Engineer: The target is a bacterial cupin domain-containing protein: MIISEVILRTVEERQWTTTEVKGLDYAGLRPHPNGGATILLRFAKGAHGPNHRHPGGEEAFVVSGDITIGGKRMKAGDFLYAPAGESHDAVAHEETILLLNLPQLPIFE

The starting binder is a nanobody: QVQLVETGGGLVQPGGSLRLSCTASGFIFSQNWMTWYRQAPGKQRELVAVIYEGGGSTNYTDSVRGRFTISRDNTKNMVYLQMNSLKPEDTAVYYCNVPFHSSWGQGTQVTVSS

Predicted structure:
């Protein structure tokens, strides 16, 4: 049920994949045992992440940039936890990279 | 949009082998990890294997390590799961998946039964 081996994902291996949302791309870091993932999400300056819901909650850490998530402005080093069922949008004020821990994948509204 | 279609399941005796295939479309296949998950009746879906971008790096859940092999063909947008030395506890519906995608395919049933 668990991947027990050490996982290393280097910057040199990183590949950014476009999403259906303009200005958003992602890079996968680790799949979770029950269907979620740890990912990096990158916003271009001015990009808007549309309203979405996290059925398993979301932990977000700002690796770099300047972003407002659900009305809360965040900069590099800031951490946000959205409880299961919370819906929010996001607006990046600068190019922003988030580390996301998603126990279940989000549902876009 | 993203579509994932699993094939290759079937009924097999313990100790037997099966090869599962997943055809993927609607995203840039070569830039994404691909995973296999499985779900037995009454149980949570569980990760079985992952193959990362480029195809050189793989990982497995402990219960299948040494018996299952994940592989990919980026020219055909396909991911495979070779399952050897099958056991009754491998009985499940098997699904492939891609990061940041909320939909699951129909899956393919694997039944290991004497």

How does it sit?

Analyst: Structures and binding changes alike come from a prediction model and its interface score, not from the lab. Numbering is sequential along each chain, not an antibody scheme.

The binder's Trp33, Thr35, Leu47 and Val50 gather around target Pro31, with Trp33 extending along the strand from Gly28. Its CDR2 meets target Arg9, while Phe100 in CDR3 lies against target Tyr26, Ile39 and Phe108. Framework residues hydrogen-bond to the target's stretch from His32 to Asn34 and reach its N-terminus. Each design is compared with the template, the best design so far.

Engineer: What does p.Glu53Asp do? This CDR2 glutamate forms a salt bridge with target Arg9.

Analyst: It is expected to hurt, and the model cannot place the binder with confidence. Aspartate keeps the charge but is one carbon shorter, so it may not reach Arg9 well.

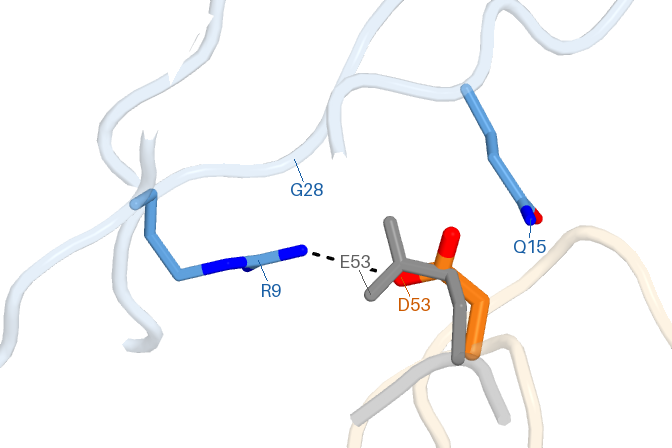
The p.Glu53Asp edit with target Arg9, Gln15 and Gly28; in close-ups the old side chain is gray, the new one orange and the target's residues blue. In every panel, a dashed line is a polar contact in that particular model; a bond that most other predictions lack is treated as absent in the text.

Engineer: Its neighbor Tyr52 rests against the same arginine. What about p.Tyr52His?

Analyst: That design is inferior by the score, again without a reliable pose. The smaller, more polar ring probably offers the arginine a poorer surface to lie on.

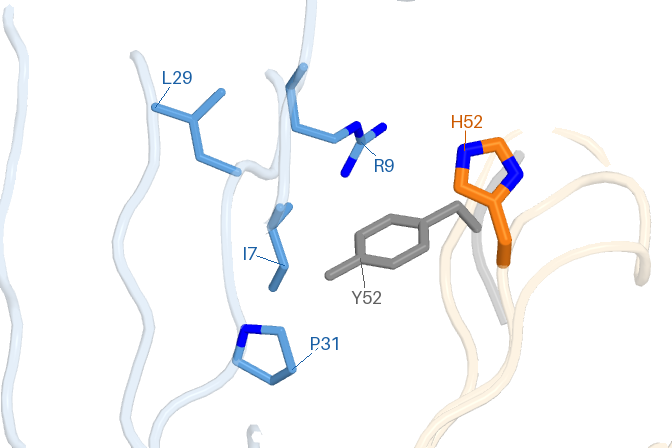
The p.Tyr52His edit with target Ile7, Arg9, Leu29 and Pro31.

Engineer: In CDR3, Ser102 only grazes target Leu105 and Pro106. How does p.Ser102Arg fare?

Analyst: It is predicted to be tolerated, with no real gain, so the template stays. The arginine reaches target Ile107, while binder Arg45 loses its backbone hydrogen bond to target Asn34. There seems to be room for a long side chain.

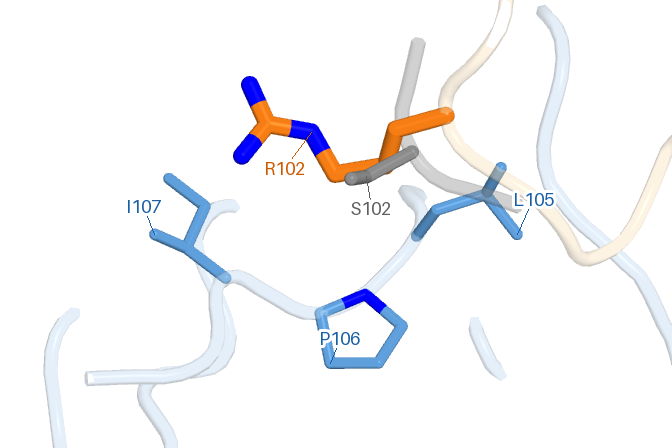
The p.Ser102Arg edit with target Leu105, Pro106 and Ile107.

Engineer: And p.Ser102Ala, at that same lightly engaged serine?

Analyst: The score is about level. Alanine contacts target Leu105, and binder Glu46 leaves target Met1. With both a small and a large replacement accepted, this position probably contributes little.

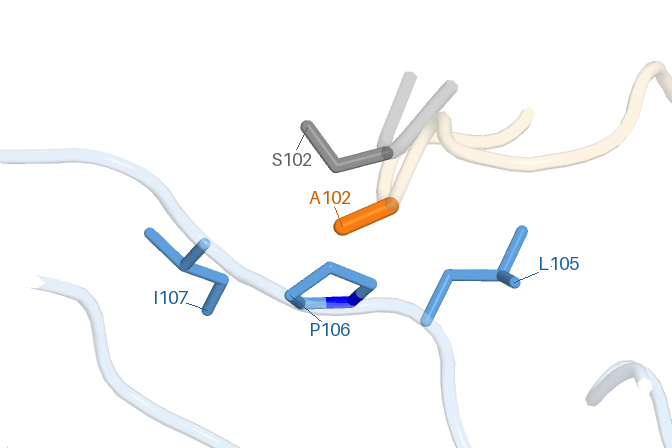
The p.Ser102Ala edit with target Leu105, Pro106 and Ile107.

Engineer: Asn59 in CDR2 leans on target Ile3. What happens with p.Asn59Glu?

Analyst: Predicted affinity is essentially unchanged. Glutamate just brushes target Ile3, Glu5 and Ile7, and binder Glu46 and Thr61 both release target Met1. Those peripheral contacts appear to matter little.

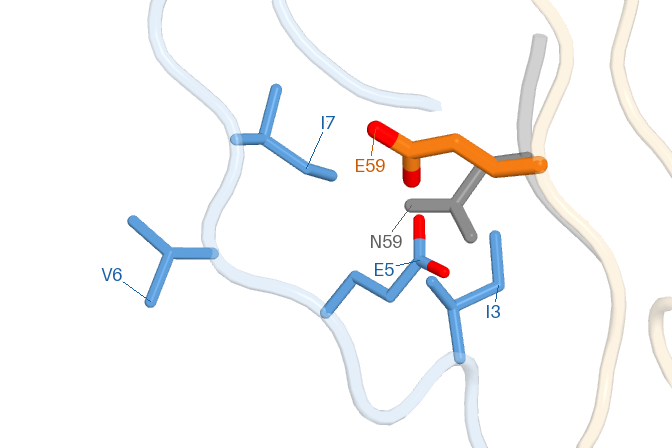
The p.Asn59Glu edit with target Ile3, Glu5, Val6 and Ile7.

Engineer: In CDR1, Asn32 hydrogen-bonds to target Tyr26. What of p.Asn32Gln?

Analyst: It is predicted to be neutral and is not kept. The longer amide touches and hydrogen-bonds to both target Thr17 and Tyr26, while binder Glu46 loses target Met1. Extra contacts do not necessarily make a better design.

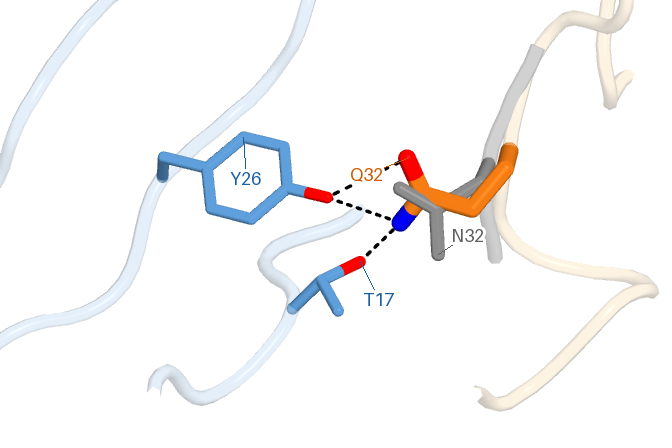
The p.Asn32Gln edit with target Thr17 and Tyr26.

Engineer: Trp33, also in CDR1, covers target Gly28, Leu29, Arg30, Pro31 and Ala37. How does p.Trp33Phe compare?

Analyst: It is expected to enhance affinity and becomes the template. Phenylalanine keeps all those contacts except Ala37. Binder Ile28 and Asn32 settle against target Thr17 and Tyr26 respectively, while binder Thr61, Pro99 and Trp104 lose some packing. The smaller ring may cover the strand while letting CDR1 sit more snugly.

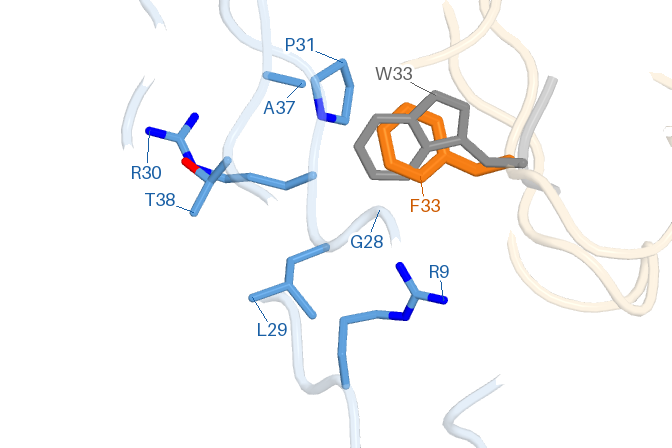
The p.Trp33Phe edit with target Arg9, Gly28, Leu29, Arg30, Pro31, Ala37 and Thr38.

Engineer: With Phe33 in place, what does p.Glu53Lys do to the salt bridge with target Arg9?

Analyst: It is predicted to be severely damaging. The bridge is gone, lysine lies against target Gln15 instead, and binder Ile28 loses target Thr17. Reversing the charge probably turns attraction to Arg9 into repulsion.

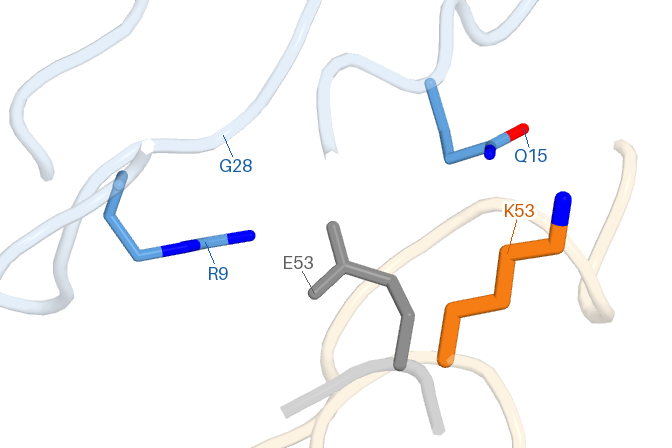
The p.Glu53Lys edit with target Arg9, Gln15 and Gly28.

Engineer: Thr35 in CDR1 touches target Pro31. What about p.Thr35Phe?

Analyst: It is predicted to be tolerated, without displacing the template. The ring still meets Pro31, but the binder shifts. Its Val2 and Phe27 gain target Glu20 and Thr17, and its Gln31 trades a backbone hydrogen bond to Thr17 for a bond to Gln15. Binder Ile28 loses Thr17, and Tyr37 loses its bond to target His32. These gains and losses may cancel.

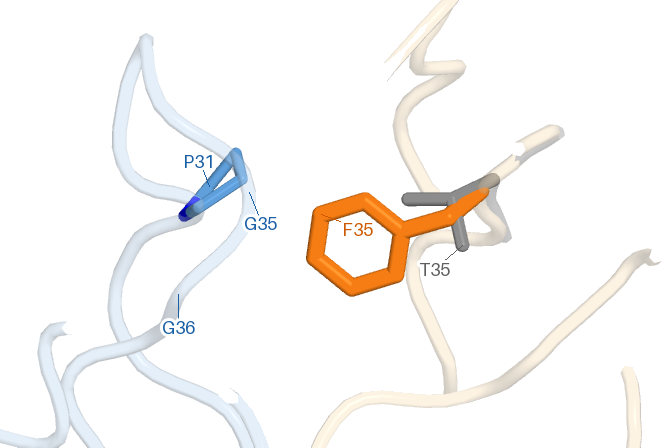
The p.Thr35Phe edit with target Pro31, Gly35 and Gly36, the old binder overlaid on the new pose.

Engineer: Now take p.Glu53Met with p.Asn97Ile. Glu53 pairs with target Arg9, and Asn97 in CDR3 skims target Leu105.

Analyst: Together they are expected to reduce affinity sharply. Methionine only brushes target Glu13 and Gln15, and isoleucine finds no lasting partner. Binder Tyr52 and Trp104 gain contacts, while Ile28, Asn32 and Arg45 lose some. The missing salt bridge is a plausible cause, but the two edits cannot be separated here.

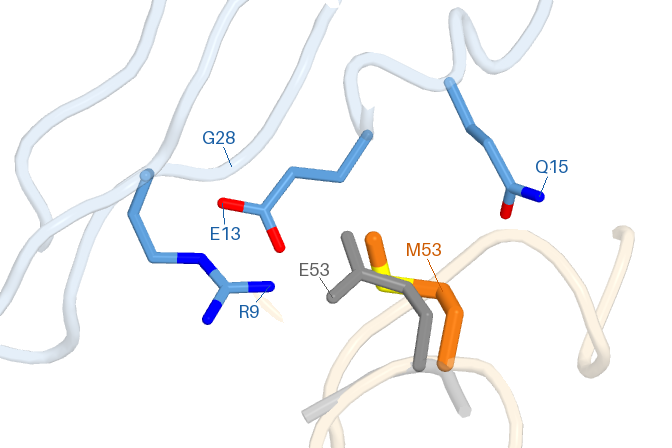
The p.Glu53Met edit with target Arg9, Glu13, Gln15 and Gly28.

Engineer: Back at Thr35, against target Pro31, how does p.Thr35Ile do?

Analyst: It is inferior by the score, although isoleucine still touches Pro31. The contacts do not explain this. Nor does size or loss of the hydroxyl alone, since phenylalanine is tolerated.

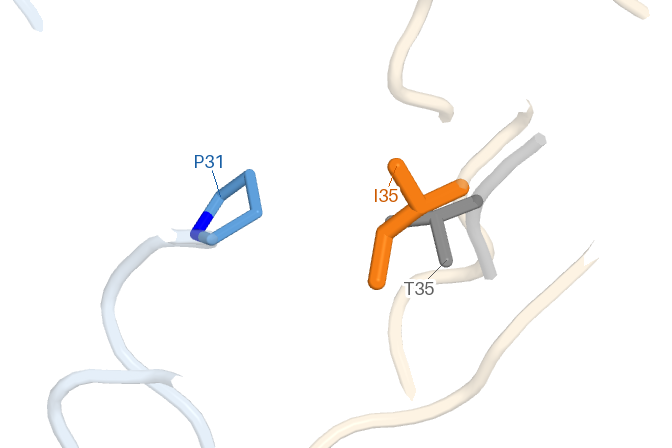
The p.Thr35Ile edit with target Pro31.

Engineer: Phe33 lies along target Gly28 through Pro31. What follows from p.Phe33Asn?

Analyst: That is expected to hurt. Asparagine makes no consistent contact with the target, and binder Ile28, Gln31 and Asn32 lose contacts with target Thr17 or Tyr26. A broad ring here probably helps seat the rest of CDR1.

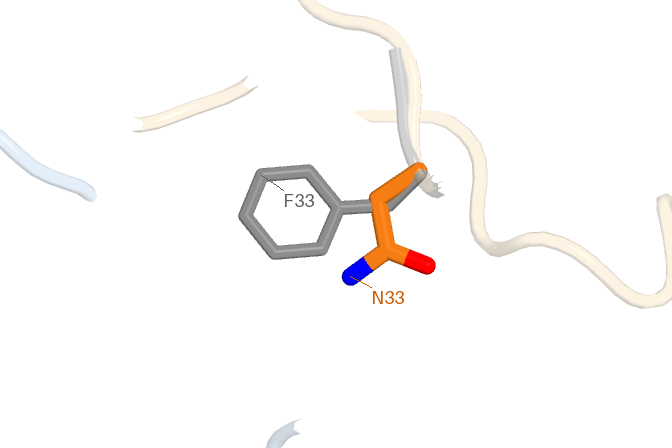
The p.Phe33Asn edit, the old binder overlaid on the new pose, with no target residue close enough to draw.

Engineer: Ser30 in CDR1 has only a glancing contact with target Gln15. And p.Ser30Thr?

Analyst: It makes no appreciable difference to the score and is left behind. Threonine is just as loosely engaged with Gln15, so its extra methyl probably has little to touch. Farther away, binder Leu47 and Thr61 pick up target Ile2.

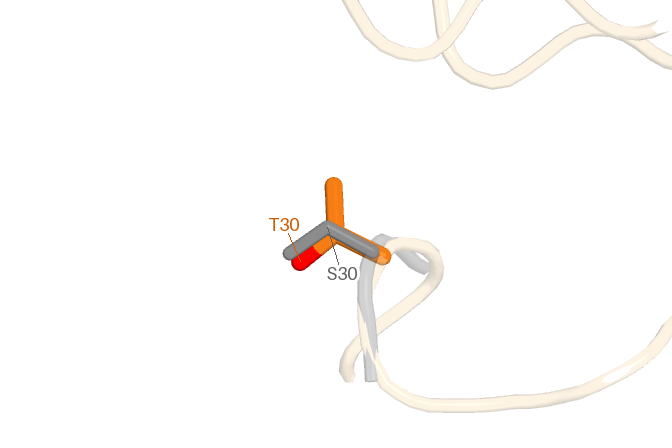
The p.Ser30Thr edit, with no target residue close enough to draw.

Engineer: What about p.Ser30Tyr with p.Phe33Glu? The serine grazes target Gln15, and the phenylalanine spans target Gly28 to Pro31.

Analyst: The pair is predicted to be highly damaging, and no dependable pose emerges. Replacing the ring with a charge could be costly, in keeping with the asparagine result, but the bulky tyrosine may share the blame.

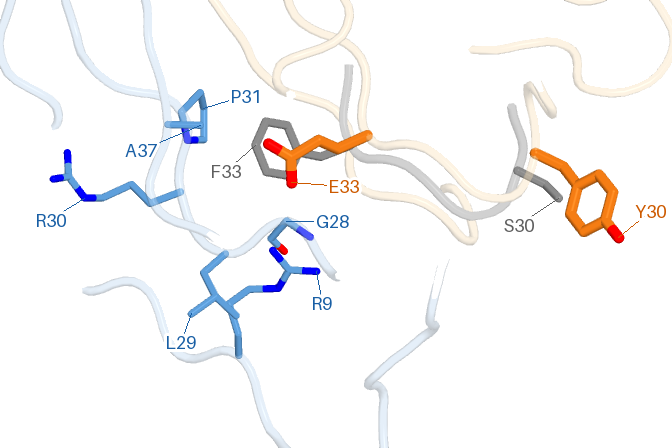
The p.Phe33Glu and p.Ser30Tyr edits with target Arg9, Gly28, Leu29, Arg30, Pro31 and Ala37.

Engineer: In the template, Phe100 sits among target Thr19, Tyr26, Ile39, Leu41 and Phe108. How does p.Phe100Tyr fare?

Analyst: It is predicted to be advantageous and joins Phe33 in the template. Tyrosine exchanges Leu41 for target Pro106 and keeps the others, while binder Ile28 and Ser102 lose their packing against target Thr17 and Leu105. The ring still suits this largely hydrophobic patch and may sit better, though no new hydrogen bond accounts for the gain.

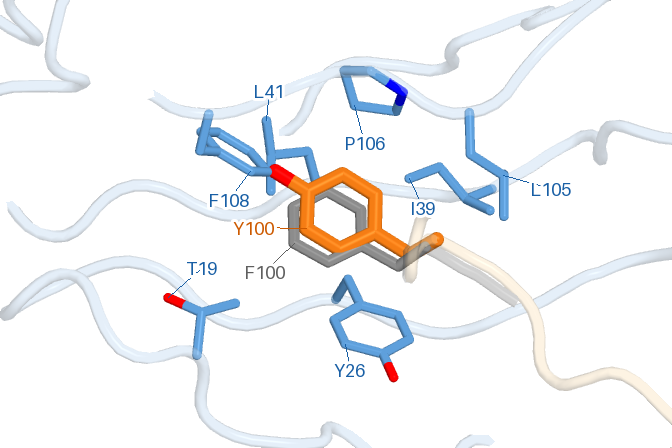
The p.Phe100Tyr edit with target Thr19, Tyr26, Ile39, Leu41, Leu105, Pro106 and Phe108.

Engineer: Consider p.Ile28Thr with p.Gln31His in CDR1. Ile28 now just skims target Thr17 and Thr18. Gln31 touches target Gln15 and makes a backbone hydrogen bond to Thr17.

Analyst: The design is superior by the score, and both edits are carried forward. Thr28 remains marginal, near Thr17. His31 rests against Gln15 and hydrogen-bonds to it and to the backbone of target Trp16. Those bonds could explain the gain, but this design alone cannot assign credit.

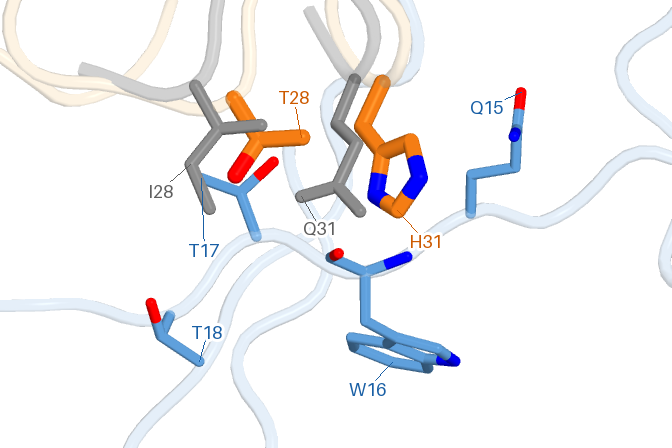
The p.Gln31His and p.Ile28Thr edits with target Gln15, Trp16, Thr17 and Thr18.

Engineer: Pro99 in CDR3 contacts target Tyr26 and Gly28, and its backbone hydrogen-bonds to Tyr26. What does p.Pro99Leu do?

Analyst: It is expected to hurt badly. Leucine loses those interactions and meets target Ala37 instead, while binder Leu47 and Asn59 let go of target Ile3. Proline's rigid ring probably holds the loop in a shape that presents both its backbone and Tyr100 to the target.

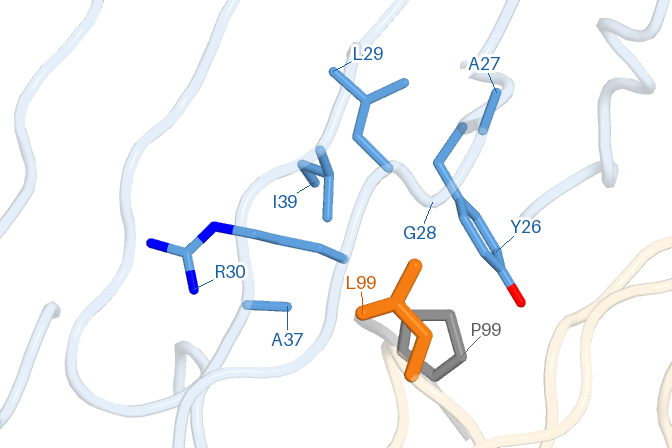
The p.Pro99Leu edit with target Tyr26, Ala27, Gly28, Leu29, Arg30, Ala37 and Ile39.

Engineer: His31 bonds to target Gln15 and the Trp16 backbone. What if p.His31Gln restores the glutamine while Thr28 stays?

Analyst: That is expected to reduce affinity, so histidine remains. Glutamine still touches Gln15 but makes neither hydrogen bond. This isolates a benefit from His31, whose ring probably holds its nitrogens in suitable positions. Whether Thr28 adds anything is unresolved.

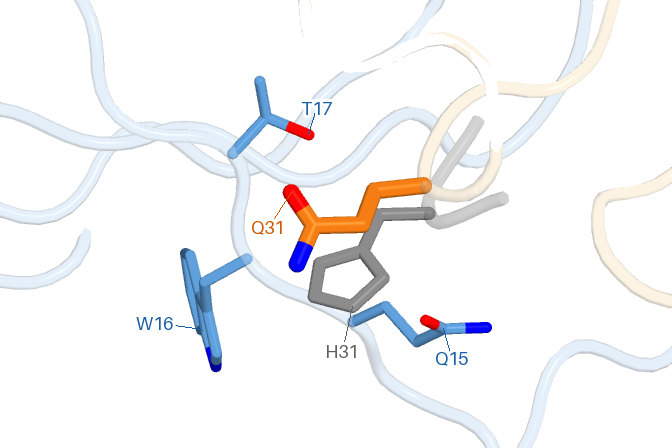
The p.His31Gln edit with target Gln15, Trp16 and Thr17.

Engineer: Which design is best overall?

Analyst: The one carrying p.Ile28Thr, p.Gln31His, p.Trp33Phe and p.Phe100Tyr. It is far superior to the start by the score, and its interface is predicted with confidence, although real binding is unknown.

Its sequence is: QVQLVETGGGLVQPGGSLRLSCTASGFTFSHNFMTWYRQAPGKQRELVAVIYEGGGSTNYTDSVRGRFTISRDNTKNMVYLQMNSLKPEDTAVYYCNVPYHSSWGQGTQVTVSS

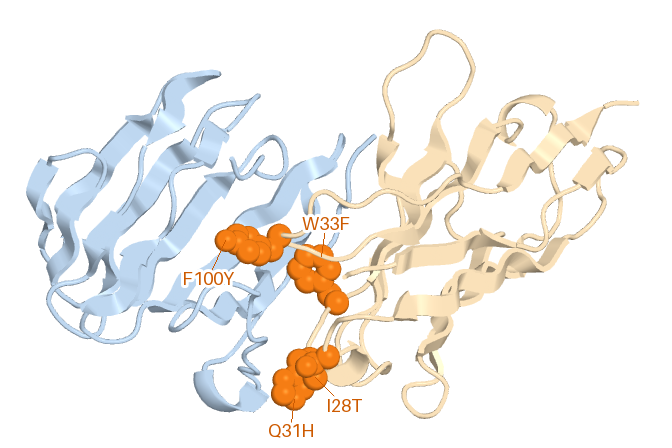
The whole final complex, with the target pale blue, the binder pale orange and side chains that differ from the start as orange spheres.

Engineer: So what does this target want from a binder?

Analyst: The predictions favor an aromatic ring at binder position 33 over target Gly28 to Pro31, with phenylalanine ahead of tryptophan. At target Arg9 they favor Tyr52 for its broad face and Glu53 for its charge and reach. They favor rigid Pro99 beside target Tyr26, Tyr100 in the patch around target Tyr26, Ile39 and Phe108, and His31 bonding to target Gln15 and Trp16. The framework contacts from binder Tyr37, Arg45 and Leu47 to target His32 through Asn34 are present in the final design, but no edit probes those binder positions.

Binder positions 30, 32, 59 and 102 accept the single edits tried without benefit. The predictions argue against shortening Glu53 or reversing its charge, giving up the ring at 33, and placing histidine at 52, isoleucine at 35 or leucine at 99.